Mutating a minibinder against a sigma 54 interacting domain protein

The target was a sigma 54 interacting domain protein, or possibly one domain of it. The site was a patch of helices and loops mixing charged and hydrophobic side chains. Nothing was measured in a lab: every structure and outcome here came from computational prediction.

Target sequence: MSEILSTKEETRDSSSTQSKPVLHAHNLTKVYKTGEVEVKALDGVDFQVFEHEMVVLLGESGSGKSTLLNILGGLDVATSGEVYFKDRLISSDSKGLLTSFRREHVGFVFQFYNLIPSLTALENVALVTEIAKNPIKPEEALDLVGLLPRKDHFPGQLSGGEQQRVAIARAIAKQPEILLCDEPTGALDHQTGILVLEAIEQVNRELGTATVVITHNTSVGGIADRVVTLRDGKVSDIQSNSNRLSPSELKW

Starting 90-residue binder: YSYEDFKKDVKFLFIESLIFNGDLFKNIKEDLYDVLKVDEDYVSAEDVLKTIKEVEKLAKKVGSSNKEIIEKFISNLYDLYEEYKEEEEQ

Folding the sequences together gives this model.
């Protein structure tokens, strides 16, 4: 059962005259063609996320949620529509400029951890900080996710939840403005999933990183400031939460 | 878009590929870095293009099951070259 309350209405004119979303997208459409068949994976999607905000993007398989996240993160380009990173129009950037955009501004967390098995937890995080402009120390990143004591362990010595928390630390160690998580608890049981969501929430709180979590699990929506539901490539619902639940309060 | 940006983006593409595709380039990693001259202070855009063509030759030695992933990596290198070439021409 959703415990999401209606938010108190806030006028953006009075509270946000200089506030800008970190990412915003206008009328995004993505069409895939296979022979004679066209699929609109996205069909006129508007989306935005602000600094310090936690957004949960809900959708079933095939809803377009991963397509949207890939376009927002600069891994793919829309067929039409616009994407802005702050004041910068990135939807018209060359693929080379999109590579720089991802390097400097975007952290990704995926359902499968993709840690490099020949590297320790610390080394997996340090890999990303080597190329970052303003990294946090790898030890600090691990400390944020509660794994500093396990810094010298290899992925094979870590549970799935611990591996995912290392992946979160790796994603944020370069201090991206945007953290994009694709089903971060999809391979985990309830209690382990809570620990991963707690790490994401702590990063959002401590670093202020604009955060988007994709999931099909409606209960996860309770941790977000906004829940955006995607269906058949369109936004079907938007719910605002005035009071985020902690991950430990979630009932899966 | 400077040569320093190019070097960082090349290293990032390699790191991204390790993360998404695993140790695909393990056997040719050091050869890739040597050919791409990632430790040099400056390489002209014309010479960068030559290095990417050498990377294509090295990549042909990777097994056929990874061909699409390798081709995407090479395509990304050409995209960075085009960006670097445009800036150097200014």
């Amino acid at each position: 059962m959703s415990e999401i309350l209606s938010t108190k209405e806030e006028t953006r004119d009075s509270s946000s005259t200089q506030s800008k979303p970190v990412l915003h997208a206008h009328n995004l459409t993505k069409v895939y063609k296979t022979g004679e068949v066209e699929v609109k994976a996205l069909d006129g999607v508007d989306f935005q996320v602000f600094e310090h905000e936690m957004v949960v993007l809900l959708g079933e398989s095939g809803s377009g949620k991963s397509t949207l996240l890939n376009i927002l993160g600069g891994l793919d380009v829309a067929t039409s529509g616009e994407v802005y990173f702050k004041d910068r129009l990135i939807s018209s950037d060359s693929k080379g400029l999109l590579t720089s955009f991802r390097r400097e501004h975007v952290g990704f967390v995926f359902q499968f951890y993709n840690l490099i098995p020949s590297l320790t937890a610390l080394e997996n995080v340090a890999l990303v900080t080597e190329i970052a402009k303003n990294p946090i120390k790898p030890e600090e990143a691990l400390d944020l996710v509660g794994l500093l004591p396990r810094k010298d362990h290899f992925p094979g010595q870590l549970s799935g939840g611990e591996q995912q928390r290392v992946a979160i630390a790796r994603a944020i160690a370069k201090q991206p403005e945007i953290l994009l998580c694709d089903e971060p608890t999809g391979a985990l049981d309830h209690q382990t999933g809570i620990l991963v969501l707690e790490a994401i929430e702590q990063v959002n709180r401590e670093l202020g990183t604009a955060t988007v979590v994709i999931t099909h699990n409606t209960s996860v929506g309770g941790i977000a400031d906004r829940v955006v539901t995607l269906r058949d490539g369109k936004v079907s619902d938007i719910q605002s939460n005035s009071n985020r639940l902690s991950p430990s309060e979630l009932k899966w | 878009y400077s040569y320093e940006d190019f070097k960082k983006d090349v290293k990032f593409l390699f790191i991204e590929s390790l993360i998404f595709n695993g140790d695909l380039f393990k056997n040719i990693k050091e050869d890739l870095y040597d050919v791409l001259k990632v430790d040099e202070d400056y390489v002209s855009a014309e010479d960068v293009l030559k290095t990417i063509k050498e990377v294509e030759k090295l990549a042909k030695k990777v097994g056929s099951s990874n061909k699409e992933i390798i081709e995407k990596f090479i395509s990304n290198l050409y995209d960075l070259y085009e960006e670097y070439k445009e800036e150097e021409e200014q």

All mutations were in the binder. Each variant was made from, and compared with, the best design so far, called the parent sequence.

The first variant was L13T/L18I/L80S. In the binder's first helix, Leu13 touched target Thr99 and Leu18 touched Ile116, while Leu80 in its fourth helix lay against target Gly96 and Thr99. The predicted consequence was preserved binding, and the parent stayed. Ile18 kept its partner, Thr13 only grazed its own, and Ser80 lost contact. The binder shifted, and new contacts, including a salt bridge from its Glu30 to target Lys95, may have compensated.

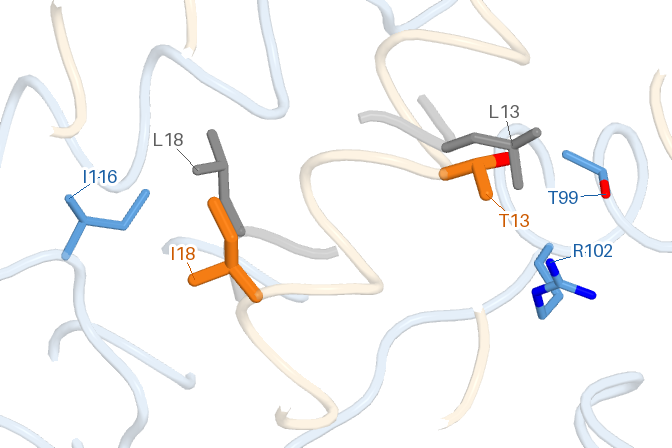
L18I and L13T near target Thr99, Arg102 and Ile116, with old side chains gray, new ones orange and target residues blue. The close-ups each come from a single predicted structure, whose polar contacts are dashed; a bond that most other predictions lack is treated as absent in the text.

K8D/I15V changed two first-helix residues: Lys8, which lay along target Arg103, and Ile15, which touched target Leu127 and Ile131. With both, the modelled complex seemed just as tightly bound, and neither was kept. Asp8 formed a salt bridge with Arg103, and Val15 retained both hydrophobic partners. Exposed salt bridges often add little, because water already solvates the charges well.

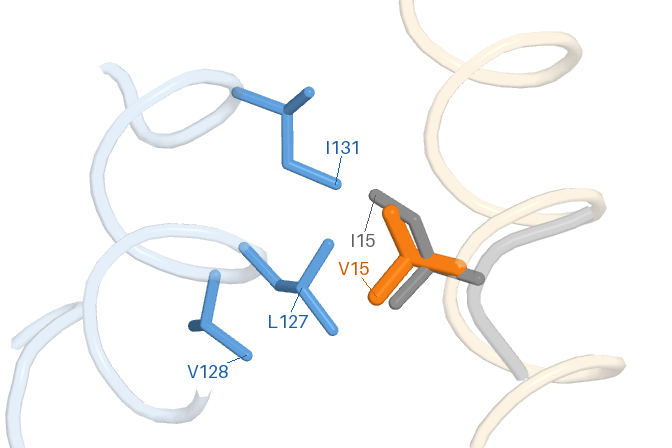
I15V beside target Leu127, Val128 and Ile131.

E16A/F20N replaced first-helix Glu16, salt-bridged to target Arg102, and loop residue Phe20, which rested on target Leu75 and Phe110. The pair boosted predicted affinity and became the parent sequence. Ala16 made no lasting contact, and Asn20 only brushed target Asn114. The binder repositioned, bringing its Leu24 onto target Leu75 and its Asp5 to Arg103, while its fourth helix lost contacts. Removing the bulky ring may have allowed a better seating, though neither mutation was tested alone.

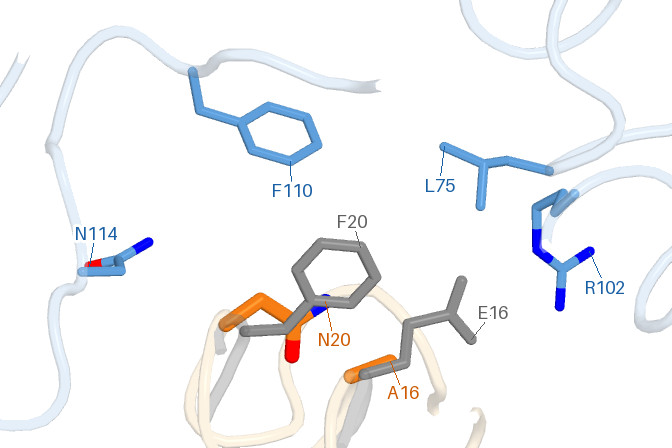
F20N and E16A with target Leu75, Arg102, Phe110 and Asn114.

Next came I19M/N66I. First-helix Ile19 leaned on target Arg170 and made a backbone hydrogen bond to Asn114, while loop residue Asn66 skimmed target Ile116 and Pro117. The computed consequence was greatly weakened binding. Met19 kept both interactions, Ile66 made none, and the binder's Asp5 salt bridge disappeared. Flexible methionine may fit less well than branched isoleucine, but the local contacts hardly explained so large a drop.

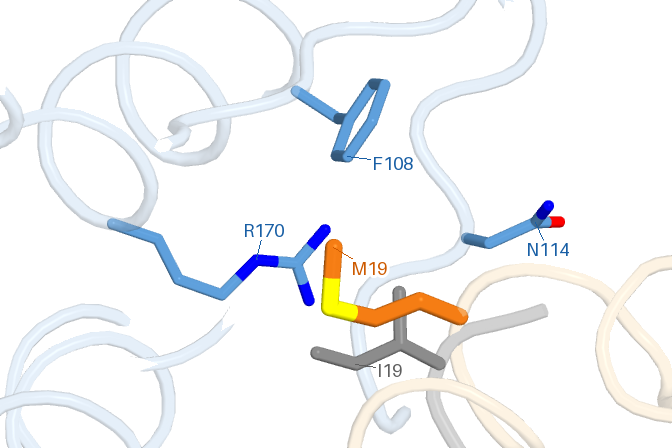
I19M among target Phe108, Asn114 and Arg170.

K8E/F12W/L24M involved first-helix Phe12, nestled among target Thr99, Arg102, Arg103 and Ile131. Binder Lys8 also touched Arg103, and loop residue Leu24 covered target Leu75 and Phe110. With these mutations, the predicted complex seemed more loosely bound. Glu8 added contact with Ile131 and Met24 kept its partners, but Trp12 lost Thr99. The larger indole may have suited this space poorly.

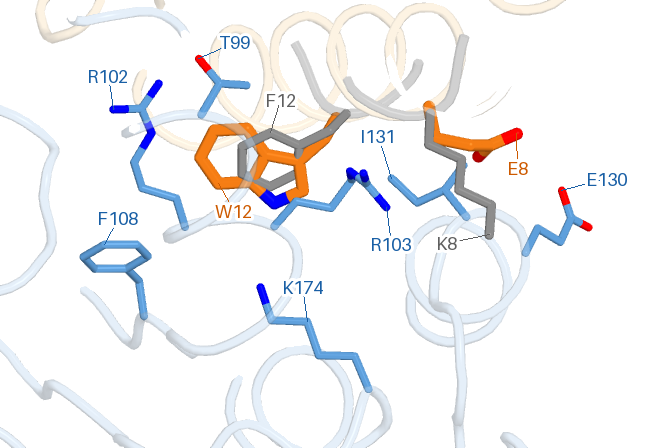
F12W and K8E with target residues including Thr99, Arg102, Arg103 and Ile131.

D9W/N20S/V35T replaced first-helix Asp9, which hydrogen-bonded to target Ser100 and salt-bridged Arg103. Binder Asn20 had grazed target Asn114, and second-helix Val35 had touched target Thr99. The mutations severely compromised predicted affinity. Trp9 stayed against the target but made neither polar interaction, Thr35 lost contact, and Ser20 reached target Phe110. Losing the carboxylate was a plausible cause.

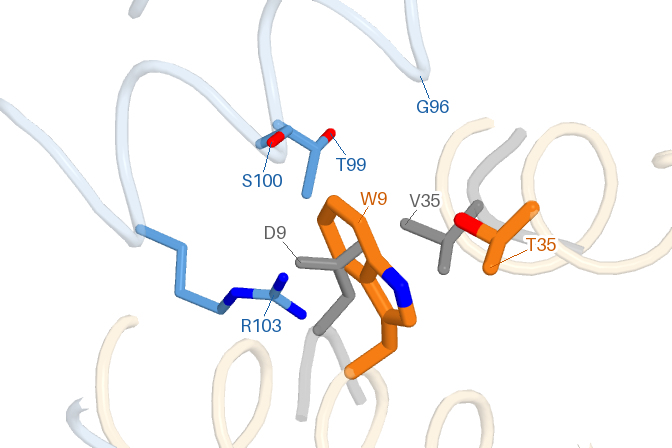
D9W and V35T near target Gly96, Thr99, Ser100 and Arg103.

D9L/F12W/L58Y again changed the binder's Asp9 and Phe12, both beside target Arg103, along with third-helix Leu58, which touched target Leu127. The predicted consequence was much weaker binding. Leu9 retained only target Thr99, and Trp12 again lost it. Tyr58 gained a hydrogen bond to target Glu130, apparently too little to offset the first-helix changes.

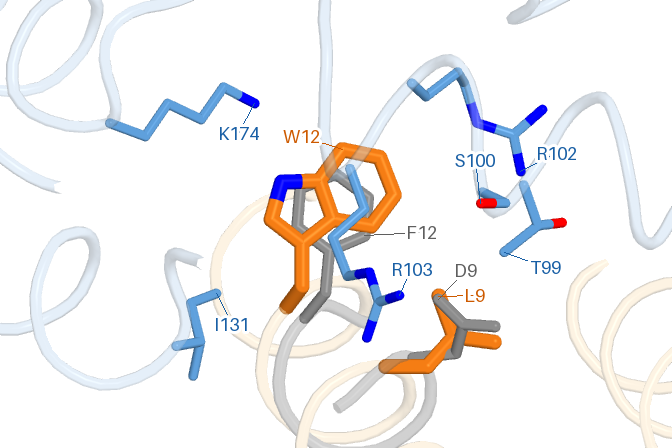
F12W and D9L with target residues including Thr99, Ser100, Arg103 and Ile131.

K8L/L24I altered Lys8, alongside target Arg103, and Leu24, on target Leu75 and Phe110. With this pair, the modelled complex seemed about as tightly bound, so the parent stood. Leu8 additionally reached target Ile131, and Ile24 kept both partners. Position 8 apparently did not need a charge.

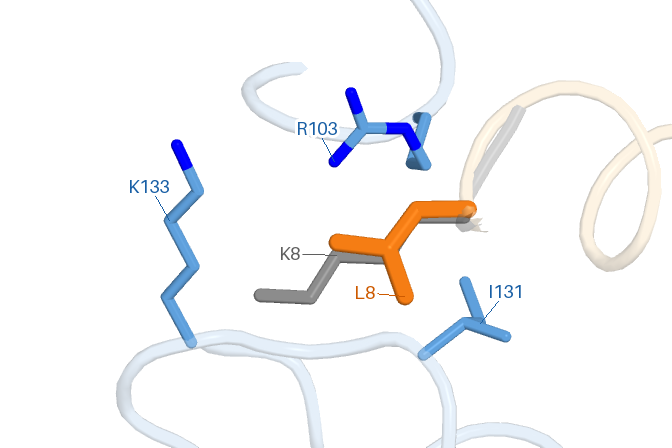
K8L beside target Arg103, Ile131 and Lys133.

F12M/E30L exchanged the ring between target Thr99, Arg102, Arg103 and Ile131, plus second-helix Glu30, which scarcely reached target Lys95. The mutations sharply reduced computed affinity. Met12 held only Arg103 and Ile131, Leu30 had no stable partner, and binder Asp9 lost its hydrogen bond to target Ser100. A flexible chain may not brace this region as a flat ring does.

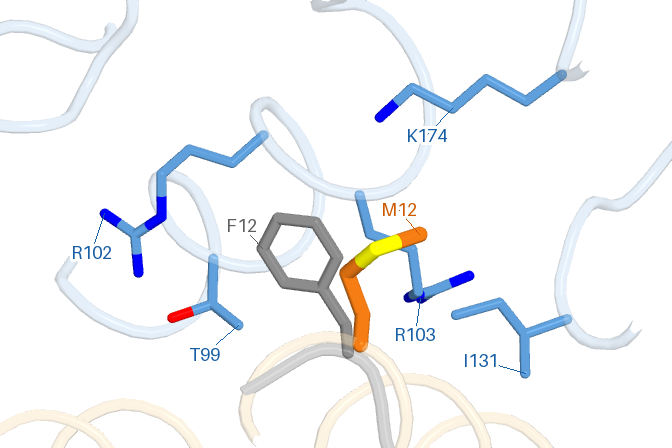
F12M among target Thr99, Arg102, Arg103, Ile131 and Lys174.

F12H/D34N/K61V changed the same ring, along with second-helix Asp34, against target Lys95, and third-helix Lys61, salt-bridged to target Glu130. The expected consequence was preserved binding, and the parent was retained. His12 touched both target arginines but lost Thr99 and Ile131. Asn34 kept its contact, while Val61 gave up the bridge and just grazed target Leu119. A modestly sized aromatic ring at position 12 seemed to suffice.

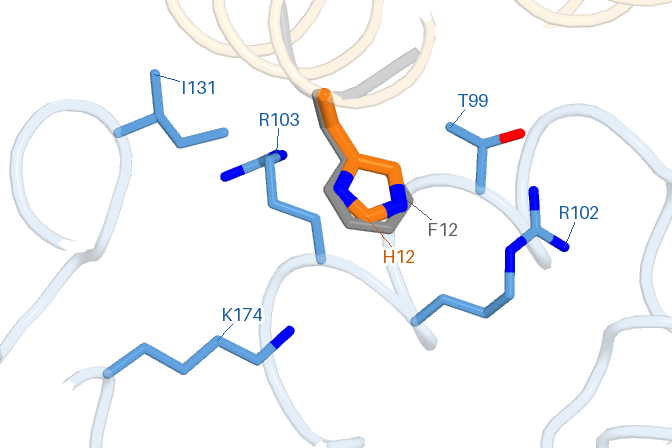
F12H with target Thr99, Arg102, Arg103, Ile131 and Lys174.

D5K/K8L/D34W followed. First-helix Asp5 bridged to target Arg103 but sat near the like-charged target Glu104; binder Lys8 and Asp34 touched target Arg103 and Lys95, respectively. With these mutations, the predicted complex seemed more tightly bound, and this became the parent sequence. Lys5 hydrogen-bonded to target Ser100, Leu8 added target Ile131, and Trp34 lay against Lys95. Since K8L had appeared in a neutral variant, relieved repulsion or broader tryptophan packing seemed likelier explanations.

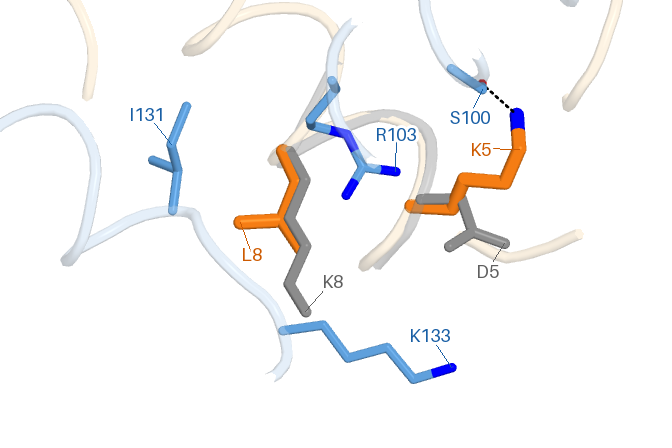
K8L and D5K near target Ser100, Arg103, Ile131 and Lys133.

D9T/W34H replaced Asp9, bonded to target Ser100 and Arg103, and Trp34, on target Lys95. The pair heavily compromised predicted affinity. His34 still met Lys95, but Thr9 made neither polar bond, and binder Lys5 also let go of Ser100. Even a small polar residue apparently could not stand in for aspartate, although losing tryptophan may have contributed.

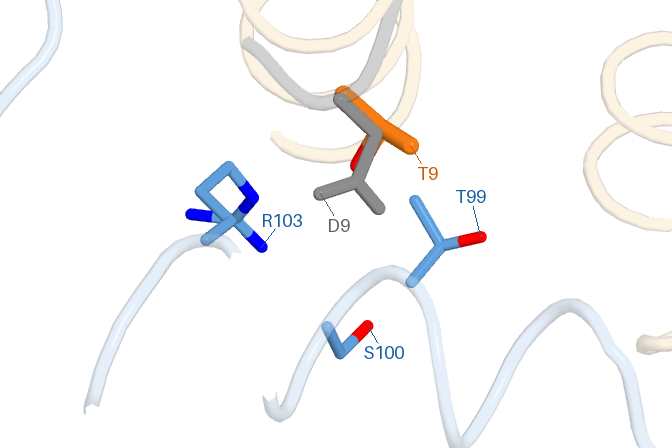
D9T beside target Thr99, Ser100 and Arg103.

K11F/F12T changed first-helix neighbours that both touched target Ile131, with Phe12 also meeting target Thr99, Arg102 and Arg103. The modelled consequence was far weaker binding. Phe11 kept Ile131, Thr12 lost Arg102, and binder Lys61 lost its salt bridge. As with methionine, a residue without a ring at position 12 failed to span both arginines, which probably mattered.

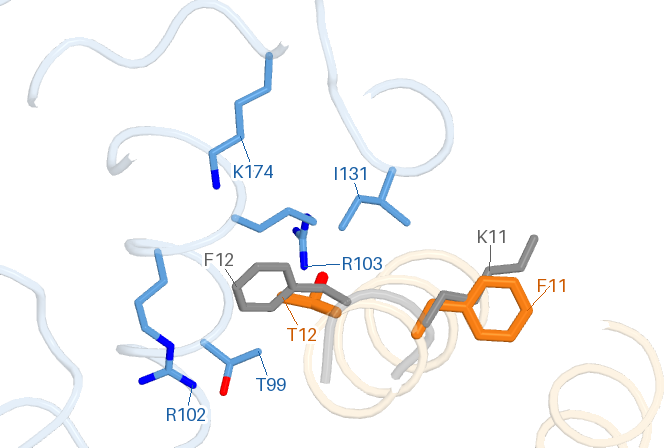
F12T and K11F with target residues including Thr99, Arg102, Arg103 and Ile131.

L8W/W34Q/V38N altered Leu8, on target Arg103 and Ile131, Trp34, on target Lys95, and second-helix Val38, on target Gly96 and Leu97. With all three, the computed complex seemed more loosely bound. Trp8 extended to target Ala132 and Lys133, and Gln34 kept its partner, but Asn38 hardly reached Leu97 and binder Glu30 lost its bridge to Lys95. Losses along the second helix probably outweighed the added surface.

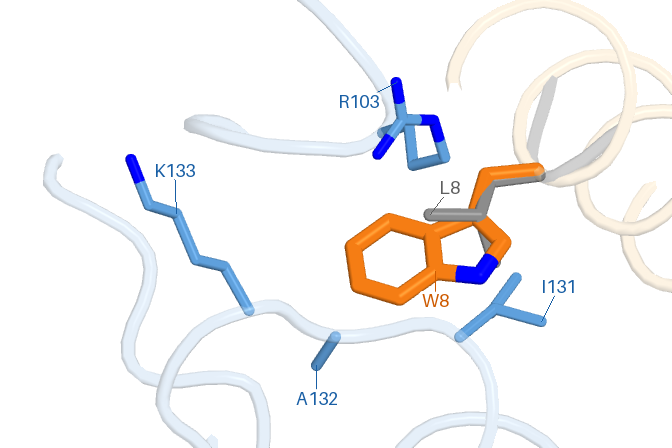
L8W near target Arg103, Ile131, Ala132 and Lys133.

K5D/I19Q/K61V replaced binder residues that engaged target Ser100, Asn114 with Arg170, and Glu130, respectively. The mutations lowered predicted affinity. Asp5 bridged to target Arg103 and Lys133 but again approached Glu104. Gln19 kept its contacts and added target Ile116, while Val61 lost its bridge. K61V had been tolerated in another combination, so charge repulsion or a polar side chain at position 19 was more suspect.

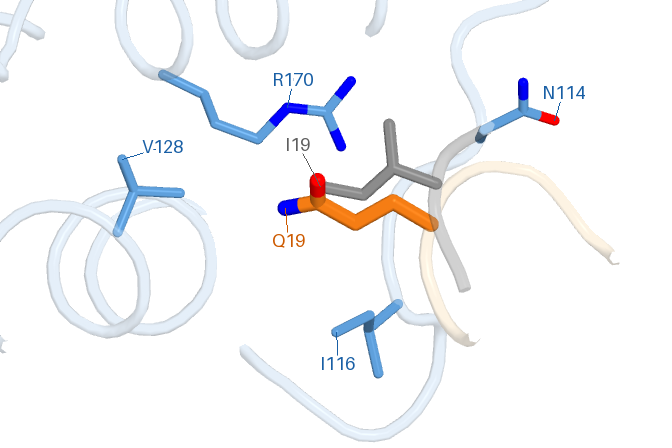
I19Q among target Asn114, Ile116, Val128 and Arg170.

A16E/S17H changed two first-helix residues with no persistent target contact. The predicted consequence was strengthened binding, making this the parent sequence. Glu16 restored the original salt bridge to target Arg102, and binder Leu24 and Phe25 gained contact with target Asn70 and Leu75, respectively. His17 had no steady partner, so the bridge was the likelier contributor, though an indirect histidine effect remained possible.

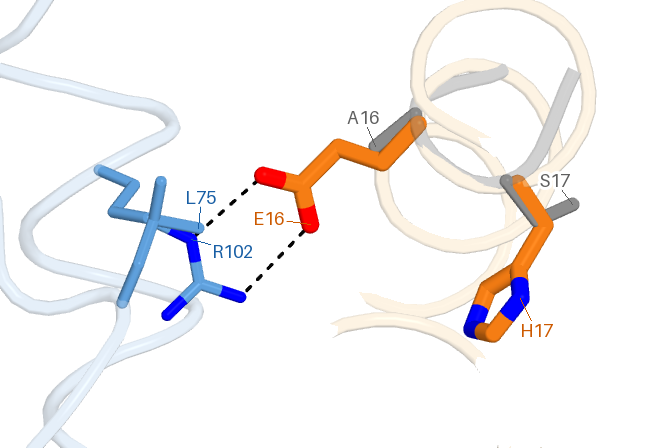
A16E and S17H with target Leu75 and Arg102.

V38N/G63T replaced Val38, against target Gly96 and Leu97, and loop residue Gly63, which brushed target Ser118. With these mutations, the modelled complex seemed more loosely bound. Neither new side chain held a contact, and binder Leu13 and Ile15 lost some packing. Both variants carrying Asn38 fell behind, suggesting that this spot preferred a nonpolar side chain.

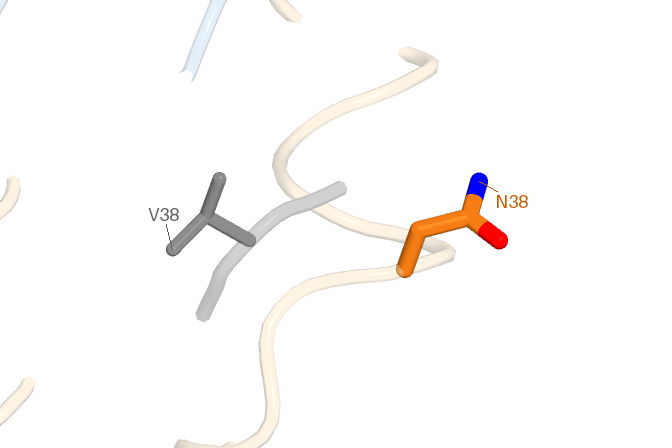
V38N, with the old binder superimposed on the new pose and no target residue near enough to draw.

The best design was the A16E/S17H variant, with a confidently predicted interface and far better predicted binding than the start. Because Glu16 had been restored, its net mutations were D5K/K8L/S17H/F20N/D34W.

Final sequence: YSYEKFKLDVKFLFIEHLINNGDLFKNIKEDLYWVLKVDEDYVSAEDVLKTIKEVEKLAKKVGSSNKEIIEKFISNLYDLYEEYKEEEEQ

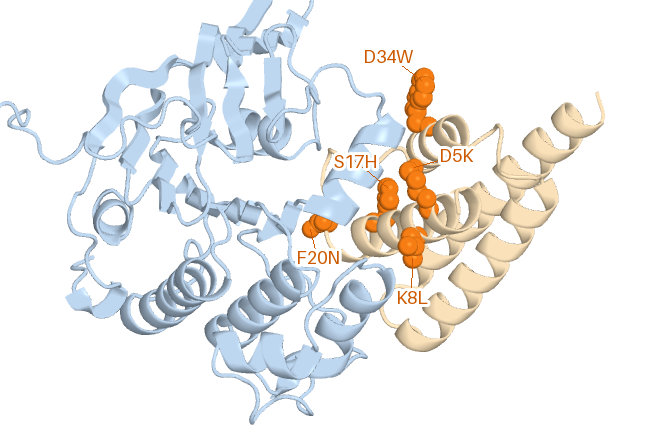
The whole final complex, with the target pale blue, the binder pale orange and side chains that differ from the start as orange spheres.

Overall, the predictions favored an interface carried by the binder's first helix. They preferred aspartate at 9 for target Ser100 and Arg103, glutamate at 16 for target Arg102, and phenylalanine or perhaps histidine at 12 across both arginines. Branched hydrophobic residues suited positions 8, 15, 18 and 19, facing target Ile131, Leu127, Ile116 and Arg170. Support came from binder Lys5 at target Ser100, an aliphatic residue at 24 on target Leu75, and binder Glu30, Trp34 and Val38 along target Ser94 to Leu97.

The predictions disfavored replacing binder Asp9, putting tryptophan or a nonaromatic residue at 12, methionine or glutamine at 19, and asparagine at 38. Since mutations always came in groups, these preferences were inferences, firmest where several variants agreed.